# Side-chain replacements in a minibinder against an acyl-CoA-binding protein-like target

A leucine on a loop, followed directly by an arginine, offered a hydrophobic handhold on this target, an acyl-CoA-binding protein-like sequence from Eleutherodactylus coqui. The binder modelled against it was a helical miniprotein of 90 residues. All structures and binding changes described here came from computation, not measurement.

Target sequence: MAEAAFQRAKELVRQLRCKPSDVVEVEFNALVKQAHLGNVNTKRPPLRELLARLEWDAWKRLEGTSQSDAMIRCINMAEELRLKDCKP

Starting binder: MSFDELFEEAERALEEFLESGDTLAYLRFREARREMKRLNGGDEAERLILEFVDRFDNPGPDVDPEEDDAGLYAEMRRYFRRLKRVARRQ

In silico complex, binder last:
Amino acid sequence: MAEAAFQRAKELVRQLRCKPSDVVEVEFNALVKQAHLGNVNTKRPPLRELLARLEWDAWKRLEGTSQSDAMIRCINMAEELRLKDCKP
Amino acid sequence: MSFDELFEEAERALEEFLESGDTLAYLRFREARREMKRLNGGDEAERLILEFVDRFDNPGPDVDPEEDDAGLYAEMRRYFRRLKRVARRQ
């Protein structure tokens, strides 16, 4: 049940008209990884791969969040972003 | 936020990142830089902030894939010192 809503949430965020902040994008992408893969399972990227390191650190901060909880957080976050898309 | 407020936030966030390695601070720096670019202020200090992101988010073909983190931090700190010198002239 949450799986279908999770897939819709990912699509909804892709379709936003206005780009959310970098912090929000990184957090959402980390939640997606936690939902798909669970806890971080790779080495921290080196500084020369700074954008990858930023994404990895956000994923690491979610360590211990269940995959189902991560899905629910994605769904809630996507709806919030949809309601605020391009609004003052 | 005014341009001056964004510049101060960018400088503060970058300093925090360079002191601590906290990548959340770097994200705040990126966001401030993105907003400053949208406002197109144009001074030398702003240009250094914009160049920082261009140089270090996606290192160019010159970056040795074996270059260690300490070397890159040293390069970033050299850019930051230049930024501070330019900012002090204003």

That leucine, target L47, met binder helix 4. Nearby, target L50, L51 and L54 formed a helical patch facing binder helices 1 to 3, and target D22 paired with arginines on helix 2. Each mutant was compared with the working design, the best binder up to that point.

## L27A

Binder L27, on helix 2, lay against target D22, V26 and L54. Placed in the starting design, L27A seemed strongly unfavorable to predicted binding. No reliable binding arrangement emerged. Shortening leucine can leave a cavity, which this version of the binder perhaps could not accommodate.

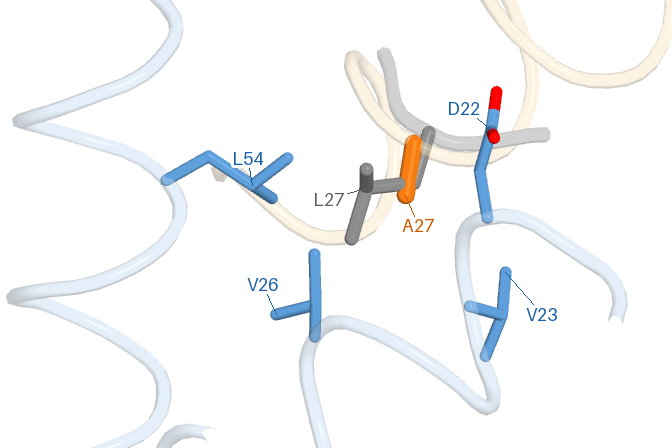
L27A near target D22, V23, V26 and L54, with the old side chain gray, the new one orange and target residues blue. The close-ups each come from a single predicted structure, whose polar contacts are dashed; only those that persist from model to model count as bonds in the text.

## F17Y

Binder F17, on helix 1, rested on target L50. Of the working design and the F17Y mutant, the better predicted binder was the working design, by far. The mutant could not be placed with confidence. Tyrosine adds only a hydroxyl, but that group may have been crowded or left without a hydrogen-bond partner.

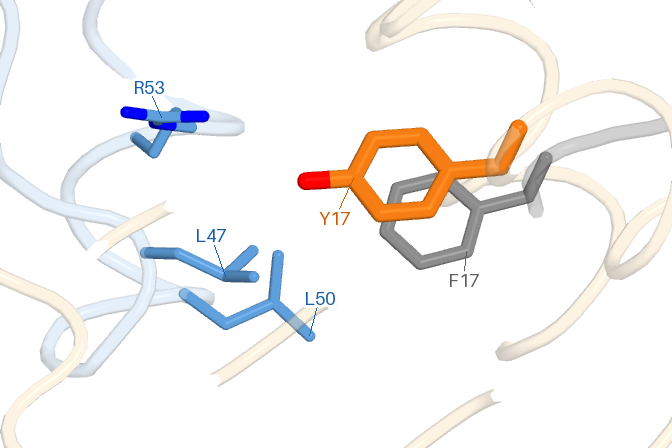
F17Y, laid onto the earlier design's pose, with target L47, L50 and R53.

## R30K, R34N, D57M and M76I

On helix 2, binder R30 and R34 both formed salt bridges with target D22. Binder R30 and D57 (helix 3) touched target L51, while M76 (helix 4) touched target L47. Together, these replacements appeared to hurt predicted binding badly. No dependable complex resulted, and with several parts of the interface altered, no single replacement could be blamed.

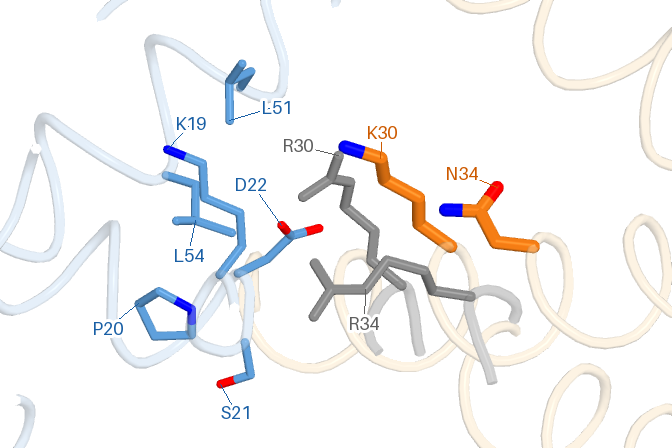
R30K and R34N with target K19, P20, S21, D22, L51 and L54.

## D43S

Binder D43 sat in a loop without lasting target contact. When D43S was introduced, the computed verdict was improvement, and the mutant became the working design. S43 also stayed clear of the target, although binder L24 now met target R61. Any benefit was probably indirect, perhaps through loop shape or the removal of a negative charge.

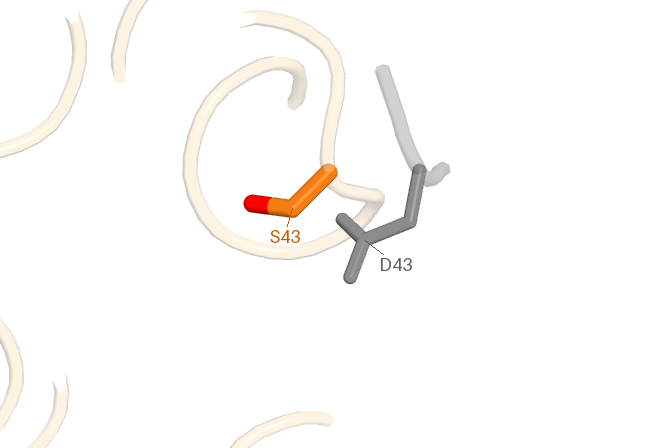
D43S, with no target residue close enough to draw.

## L27A with S43 present

Binder L27 still touched target D22, V26 and L54. Following L27A, this binder was predicted to bind about as strongly as before, and leucine stayed. A27 reached only target L54, binder R30 gained contact with target L51, and binder L24 lost target R61. The contacts did not explain the contrast with the first mutant, but the need for leucine apparently depended on the surrounding sequence.

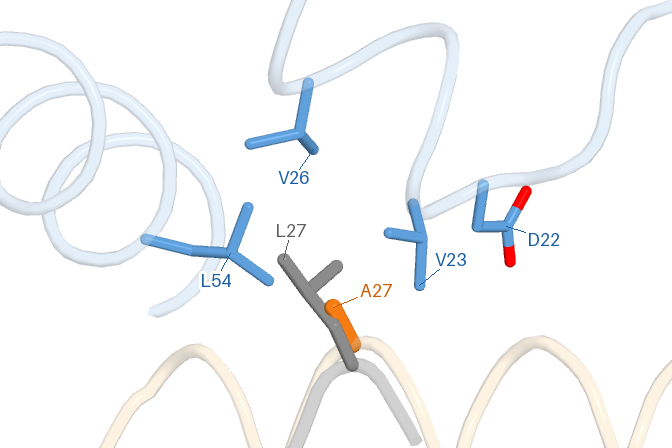
L27A with target D22, V23, V26 and L54.

## A70E

Binder A70, on helix 4, had no persistent target contact. Set against the working design, the A70E mutant showed far inferior predicted binding. Its placement was uncertain, and no lost contact accounted for that. A larger, charged side chain may have disturbed this helix next to binder D69, which held target L47 and R53.

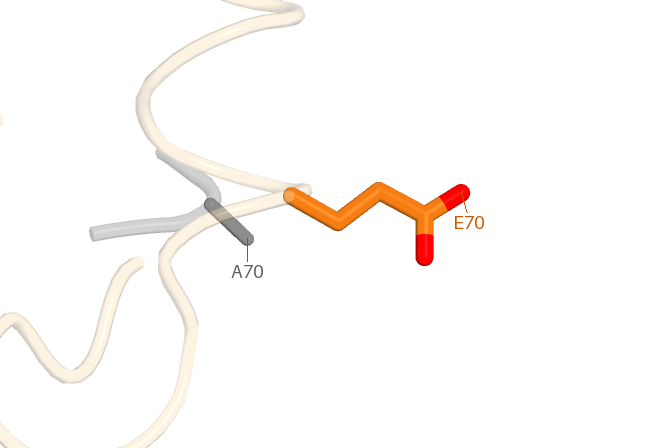
A70E, with no target residue within drawing range.

## R34V

Binder R34 formed a salt bridge with target D22. R34V seemed inconsequential for predicted binding and was not retained. V34 made no regular target contact, while binder E31 moved from target S21 to V23. The bridge may have been worth little because exposed charge pairs compete with water, and binder R30 also paired with that aspartate.

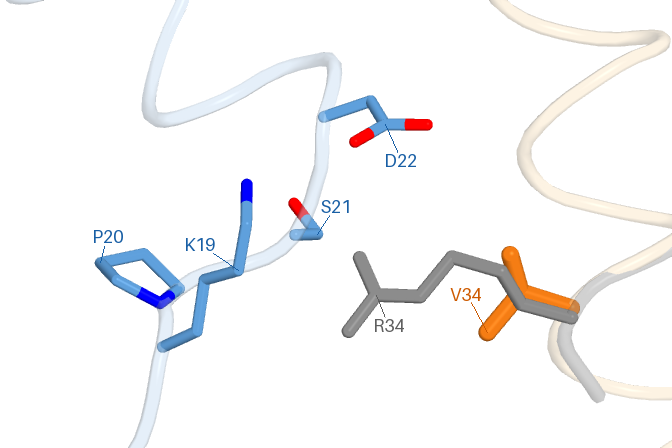
R34V beside target K19, P20, S21 and D22.

## Y26L and R34L

Binder Y26, on helix 2, covered target L50 and L54, and R34 paired with target D22. Between the working design and this double mutant, the predictions heavily favored the working design. The mutant had no trustworthy placement. Since valine had been tolerated at 34, loss of the broad ring at 26 was the likelier cause, although neither replacement was tested alone.

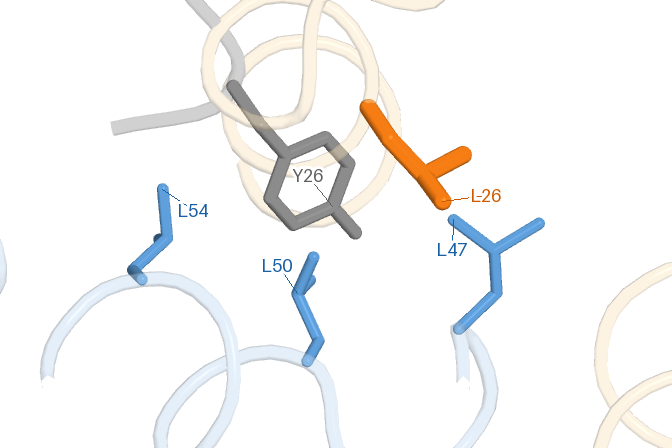
Y26L with target L47, L50 and L54.

## F56L and D68Q

Binder F56, on helix 3, grazed target L50, while loop residue D68 had no sustained target contact. The pair appeared very damaging to modelled binding. No convincing complex formed. Such sparse contacts explained little; either residue might have supported the binder's own structure.

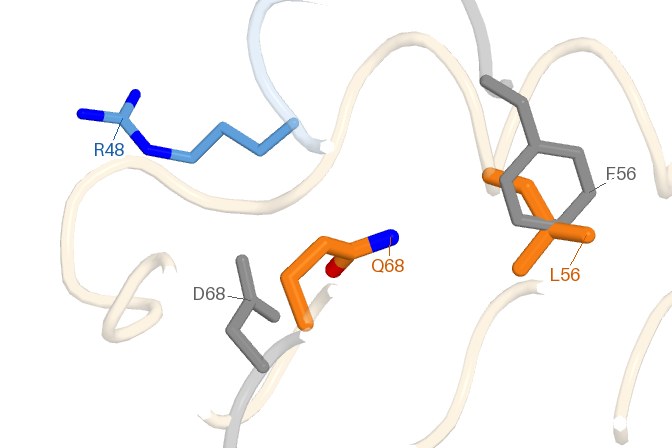
D68Q and F56L, with target R48.

## E31P

Binder E31, on helix 2, leaned on target S21. With E31P introduced, the predicted result was severe impairment. The binding arrangement became unreliable. Proline lacks the backbone hydrogen needed for helical hydrogen bonding, so it probably distorted the helix carrying binder Y26, R30 and R34.

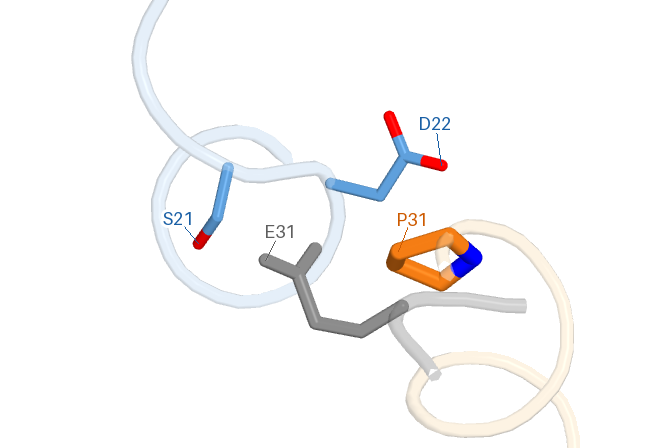
E31P next to target S21 and D22.

## F17I

Binder F17 still lay against target L50. After F17I, the binder was expected to bind much more weakly. It could not be positioned confidently. Isoleucine is hydrophobic, but shorter and branched near the backbone. Together with the tyrosine result, this suggested a need for phenylalanine's particular shape and nonpolar tip.

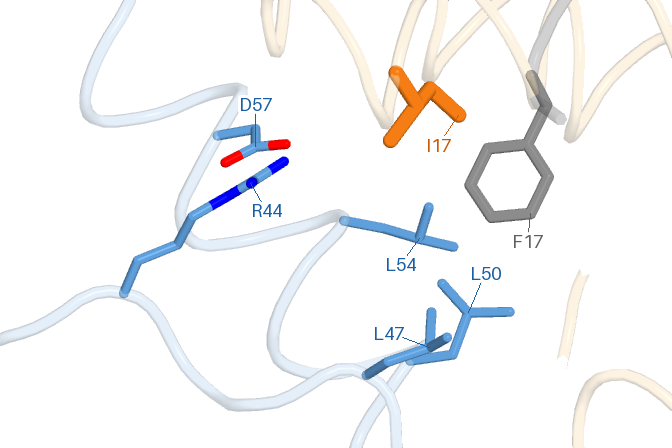
F17I, laid onto the earlier design's pose, with target R44, L47, L50, L54 and D57.

## L24F and R30V

On helix 2, binder L24 touched target R61, and R30 bridged to target D22. Compared with the working design, this mutant's computed binding was greatly inferior. F24 reached target V23, L54 and R61, but V30 lost contact and the binder shifted. Binder F17 moved from target L50 to L47, Y26 left target L54, and T23 gained hydrogen bonds to target R44 and R53. Either the added bulk or the missing salt bridge could have displaced it.

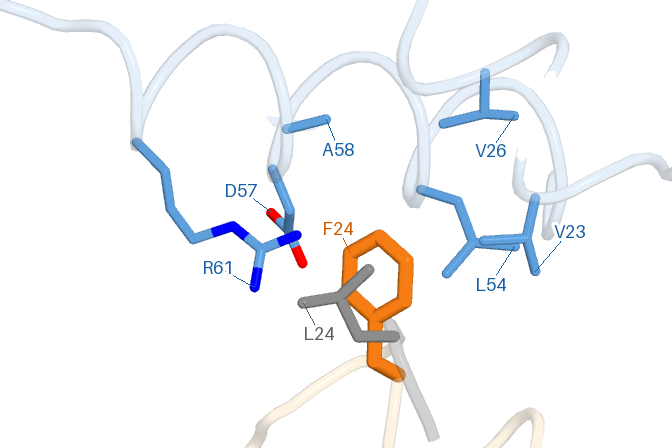
L24F with target V23, V26, L54, D57, A58 and R61.

## L27A and D57E

Binder L27 contacted target D22, V26 and L54, and binder D57 contacted target L51. This pair seemed favorable to predicted binding, and both entered the working design. A27 kept only target L54, while E57 still met target L51. Binder R30 gained target L51, and Y26 lost target L54. Because L27A alone had been neutral in the same background, the gain pointed to D57E, at least alongside alanine. Glutamate's extra methylene may have fitted the leucine better.

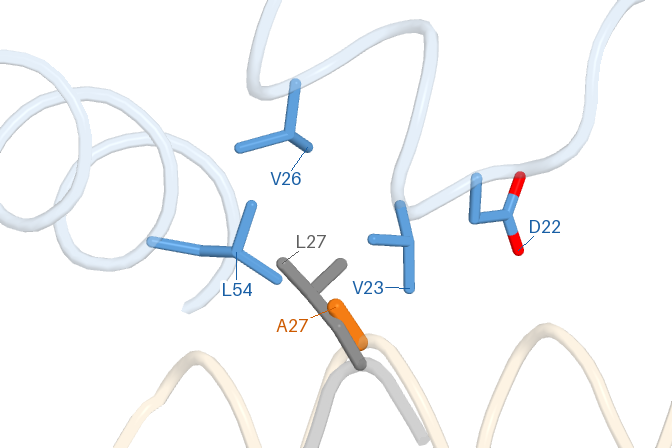
L27A among target D22, V23, V26 and L54.

## L72A

Binder L72, on helix 4, nestled against target L47 and R48. Of the working design and the L72A mutant, the working design was the better predicted binder. A72 retained target L47 but no longer reached R48. A new backbone hydrogen bond from binder P65 to target R48 apparently did not repay the lost nonpolar packing.

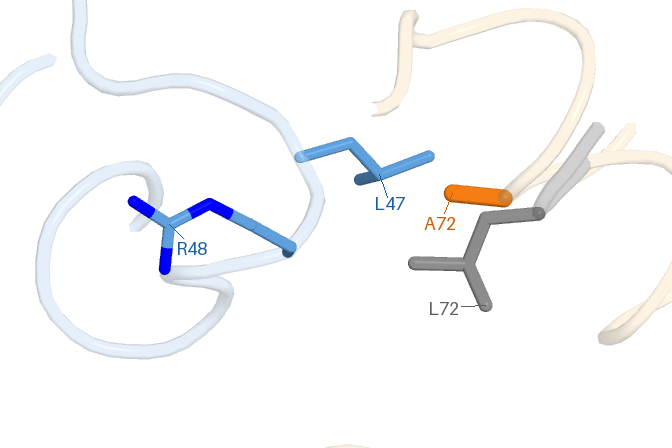
L72A facing target L47 and R48.

## L24P and P65N

Binder L24 touched target R61, and loop residue P65 rested on target R48. These replacements seemed to hurt computed binding. P24 kept its contact, but N65 only brushed target R48. Binder R30 lost packing against target D22, while Y26 regained target L54. A proline in the helix or a more flexible loop could each have contributed.

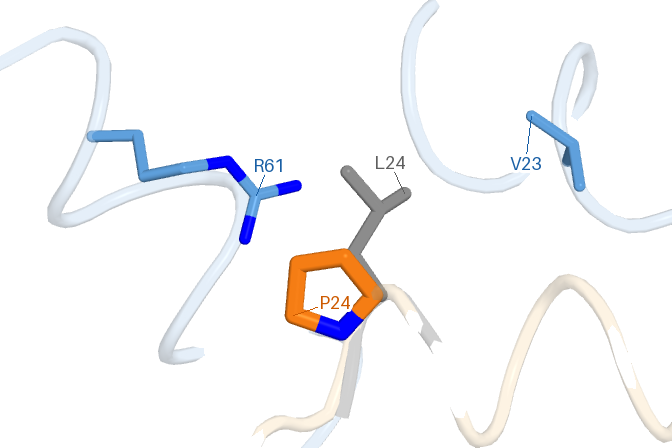
L24P near target V23 and R61.

## E11V, N58H, V63I and E67I

Binder E11 lay on helix 1, and N58, V63 and E67 in a loop; none touched the target consistently. When all four were replaced, the modelled verdict was improvement, and all were carried forward. Only I67 approached the target, grazing R48. That hardly explained the gain, which could not be assigned to any one replacement.

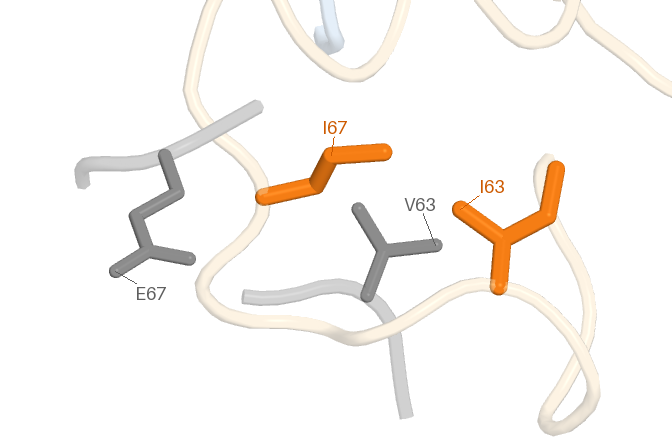
E67I and V63I, with no target residue near enough to draw.

## A13N

Binder A13, on helix 1, made no stable target contact. Following A13N, the binder was predicted to bind more strongly, and this became the working design. N13 made no such contact either, but binder E31 gained a hydrogen bond to the backbone of target V23. A small adjustment between the binder's helices may have allowed it.

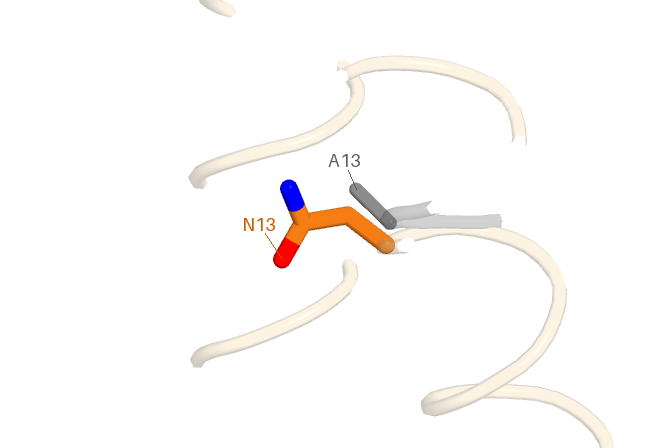
A13N, with no target residue close enough to show.

## R34K and I67F

Binder R34 bridged to target D22 and lay against the like-charged target K19, while I67 skimmed target R48. Measured only computationally against the working design, this mutant's predicted binding was inferior. K34 kept the bridge and remained near target K19, and F67 still only skimmed R48. Binder D64 gained a backbone hydrogen bond to target R48, but Y26 lost target L54. That lost packing may have mattered, though the two replacements were not separated.

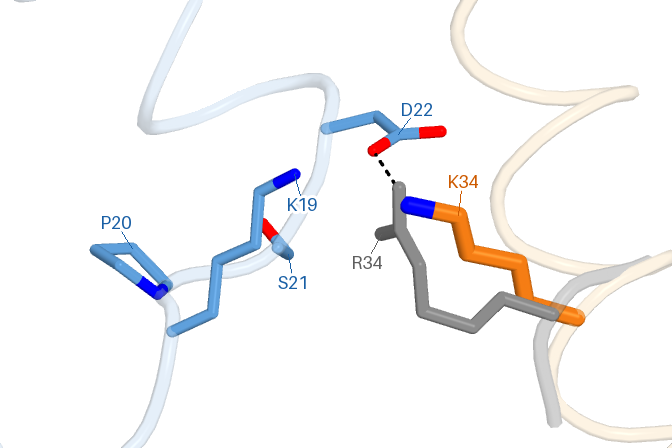
R34K with target K19, P20, S21 and D22.

## F3Y, L24A, L39Q and L72M

Binder F3 (helix 1) and L39 (helix 2) had no regular target contact. Binder L24 lightly touched target V23 and R61, and L72 packed against target L47 and R48. The combination seemed unfavorable to predicted binding. M72 kept both contacts, and A24 still brushed target R61. The backbones of binder P65 and I67 gained hydrogen bonds to target R48, but E31 lost its bonds to target S21 and V23. That trade, or altered packing within the binder, might have been responsible.

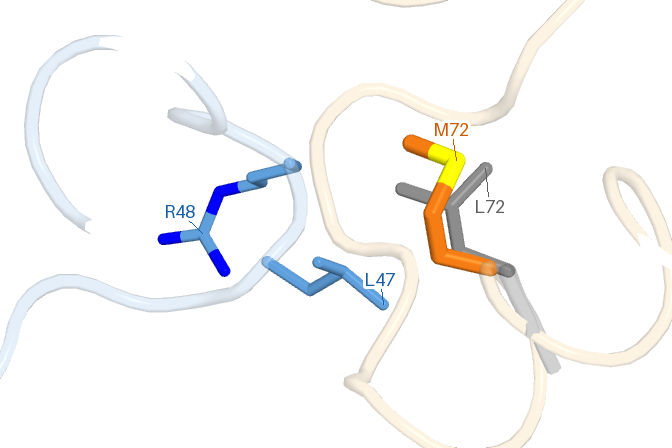
L72M against target L47 and R48.

## What this target wants from a binder

The best design carried E11V, A13N, L27A, D43S, D57E, N58H, V63I and E67I. Its predicted binding was far better than the start's, and its interface was modelled confidently.

Final binder: MSFDELFEEAVRNLEEFLESGDTLAYARFREARREMKRLNGGSEAERLILEFVDRFEHPGPDIDPEIDDAGLYAEMRRYFRRLKRVARRQ

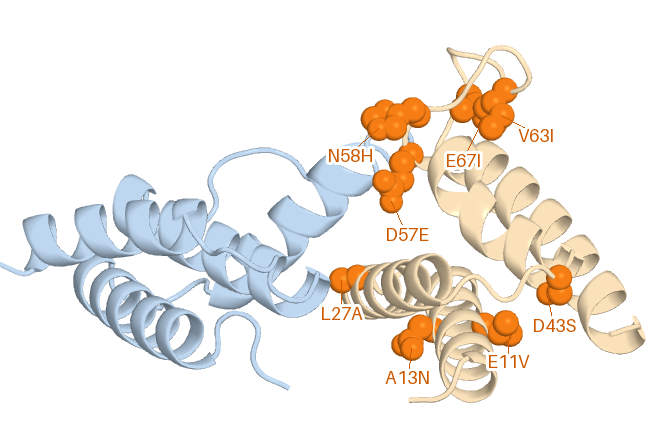
The final complex, with the target pale blue, the binder pale orange and side chains differing from the start as orange spheres.

The predictions favored nonpolar cover for the target's leucines. Binder F17 on target L50 tolerated neither tyrosine nor isoleucine, and the aromatic Y26 spanned target L50 and L54. Binder L72, Y73 and M76 surrounded target L47, with leucine preferred to alanine at 72. Position 27 could be small in later designs, alongside glutamate at 57 against target L51.

Polar partners completed the modelled interface: binder R30 with target D22, T23 with target D57, E31 with target S21 and the V23 backbone, and D69 with target R53 and the L47 backbone. Binder T23, D69 and Y73 were never replaced, and R30 never alone, so their importance rested mainly on their contacts. The salt bridge from binder R34 appeared dispensable when valine took its place.

The predictions favored keeping these contacts while avoiding proline at 31, glutamate at 70, and changes to the ring at 17. Several computed gains arose away from the interface, suggesting that this target also rewarded a scaffold that held its contact residues in the proper positions.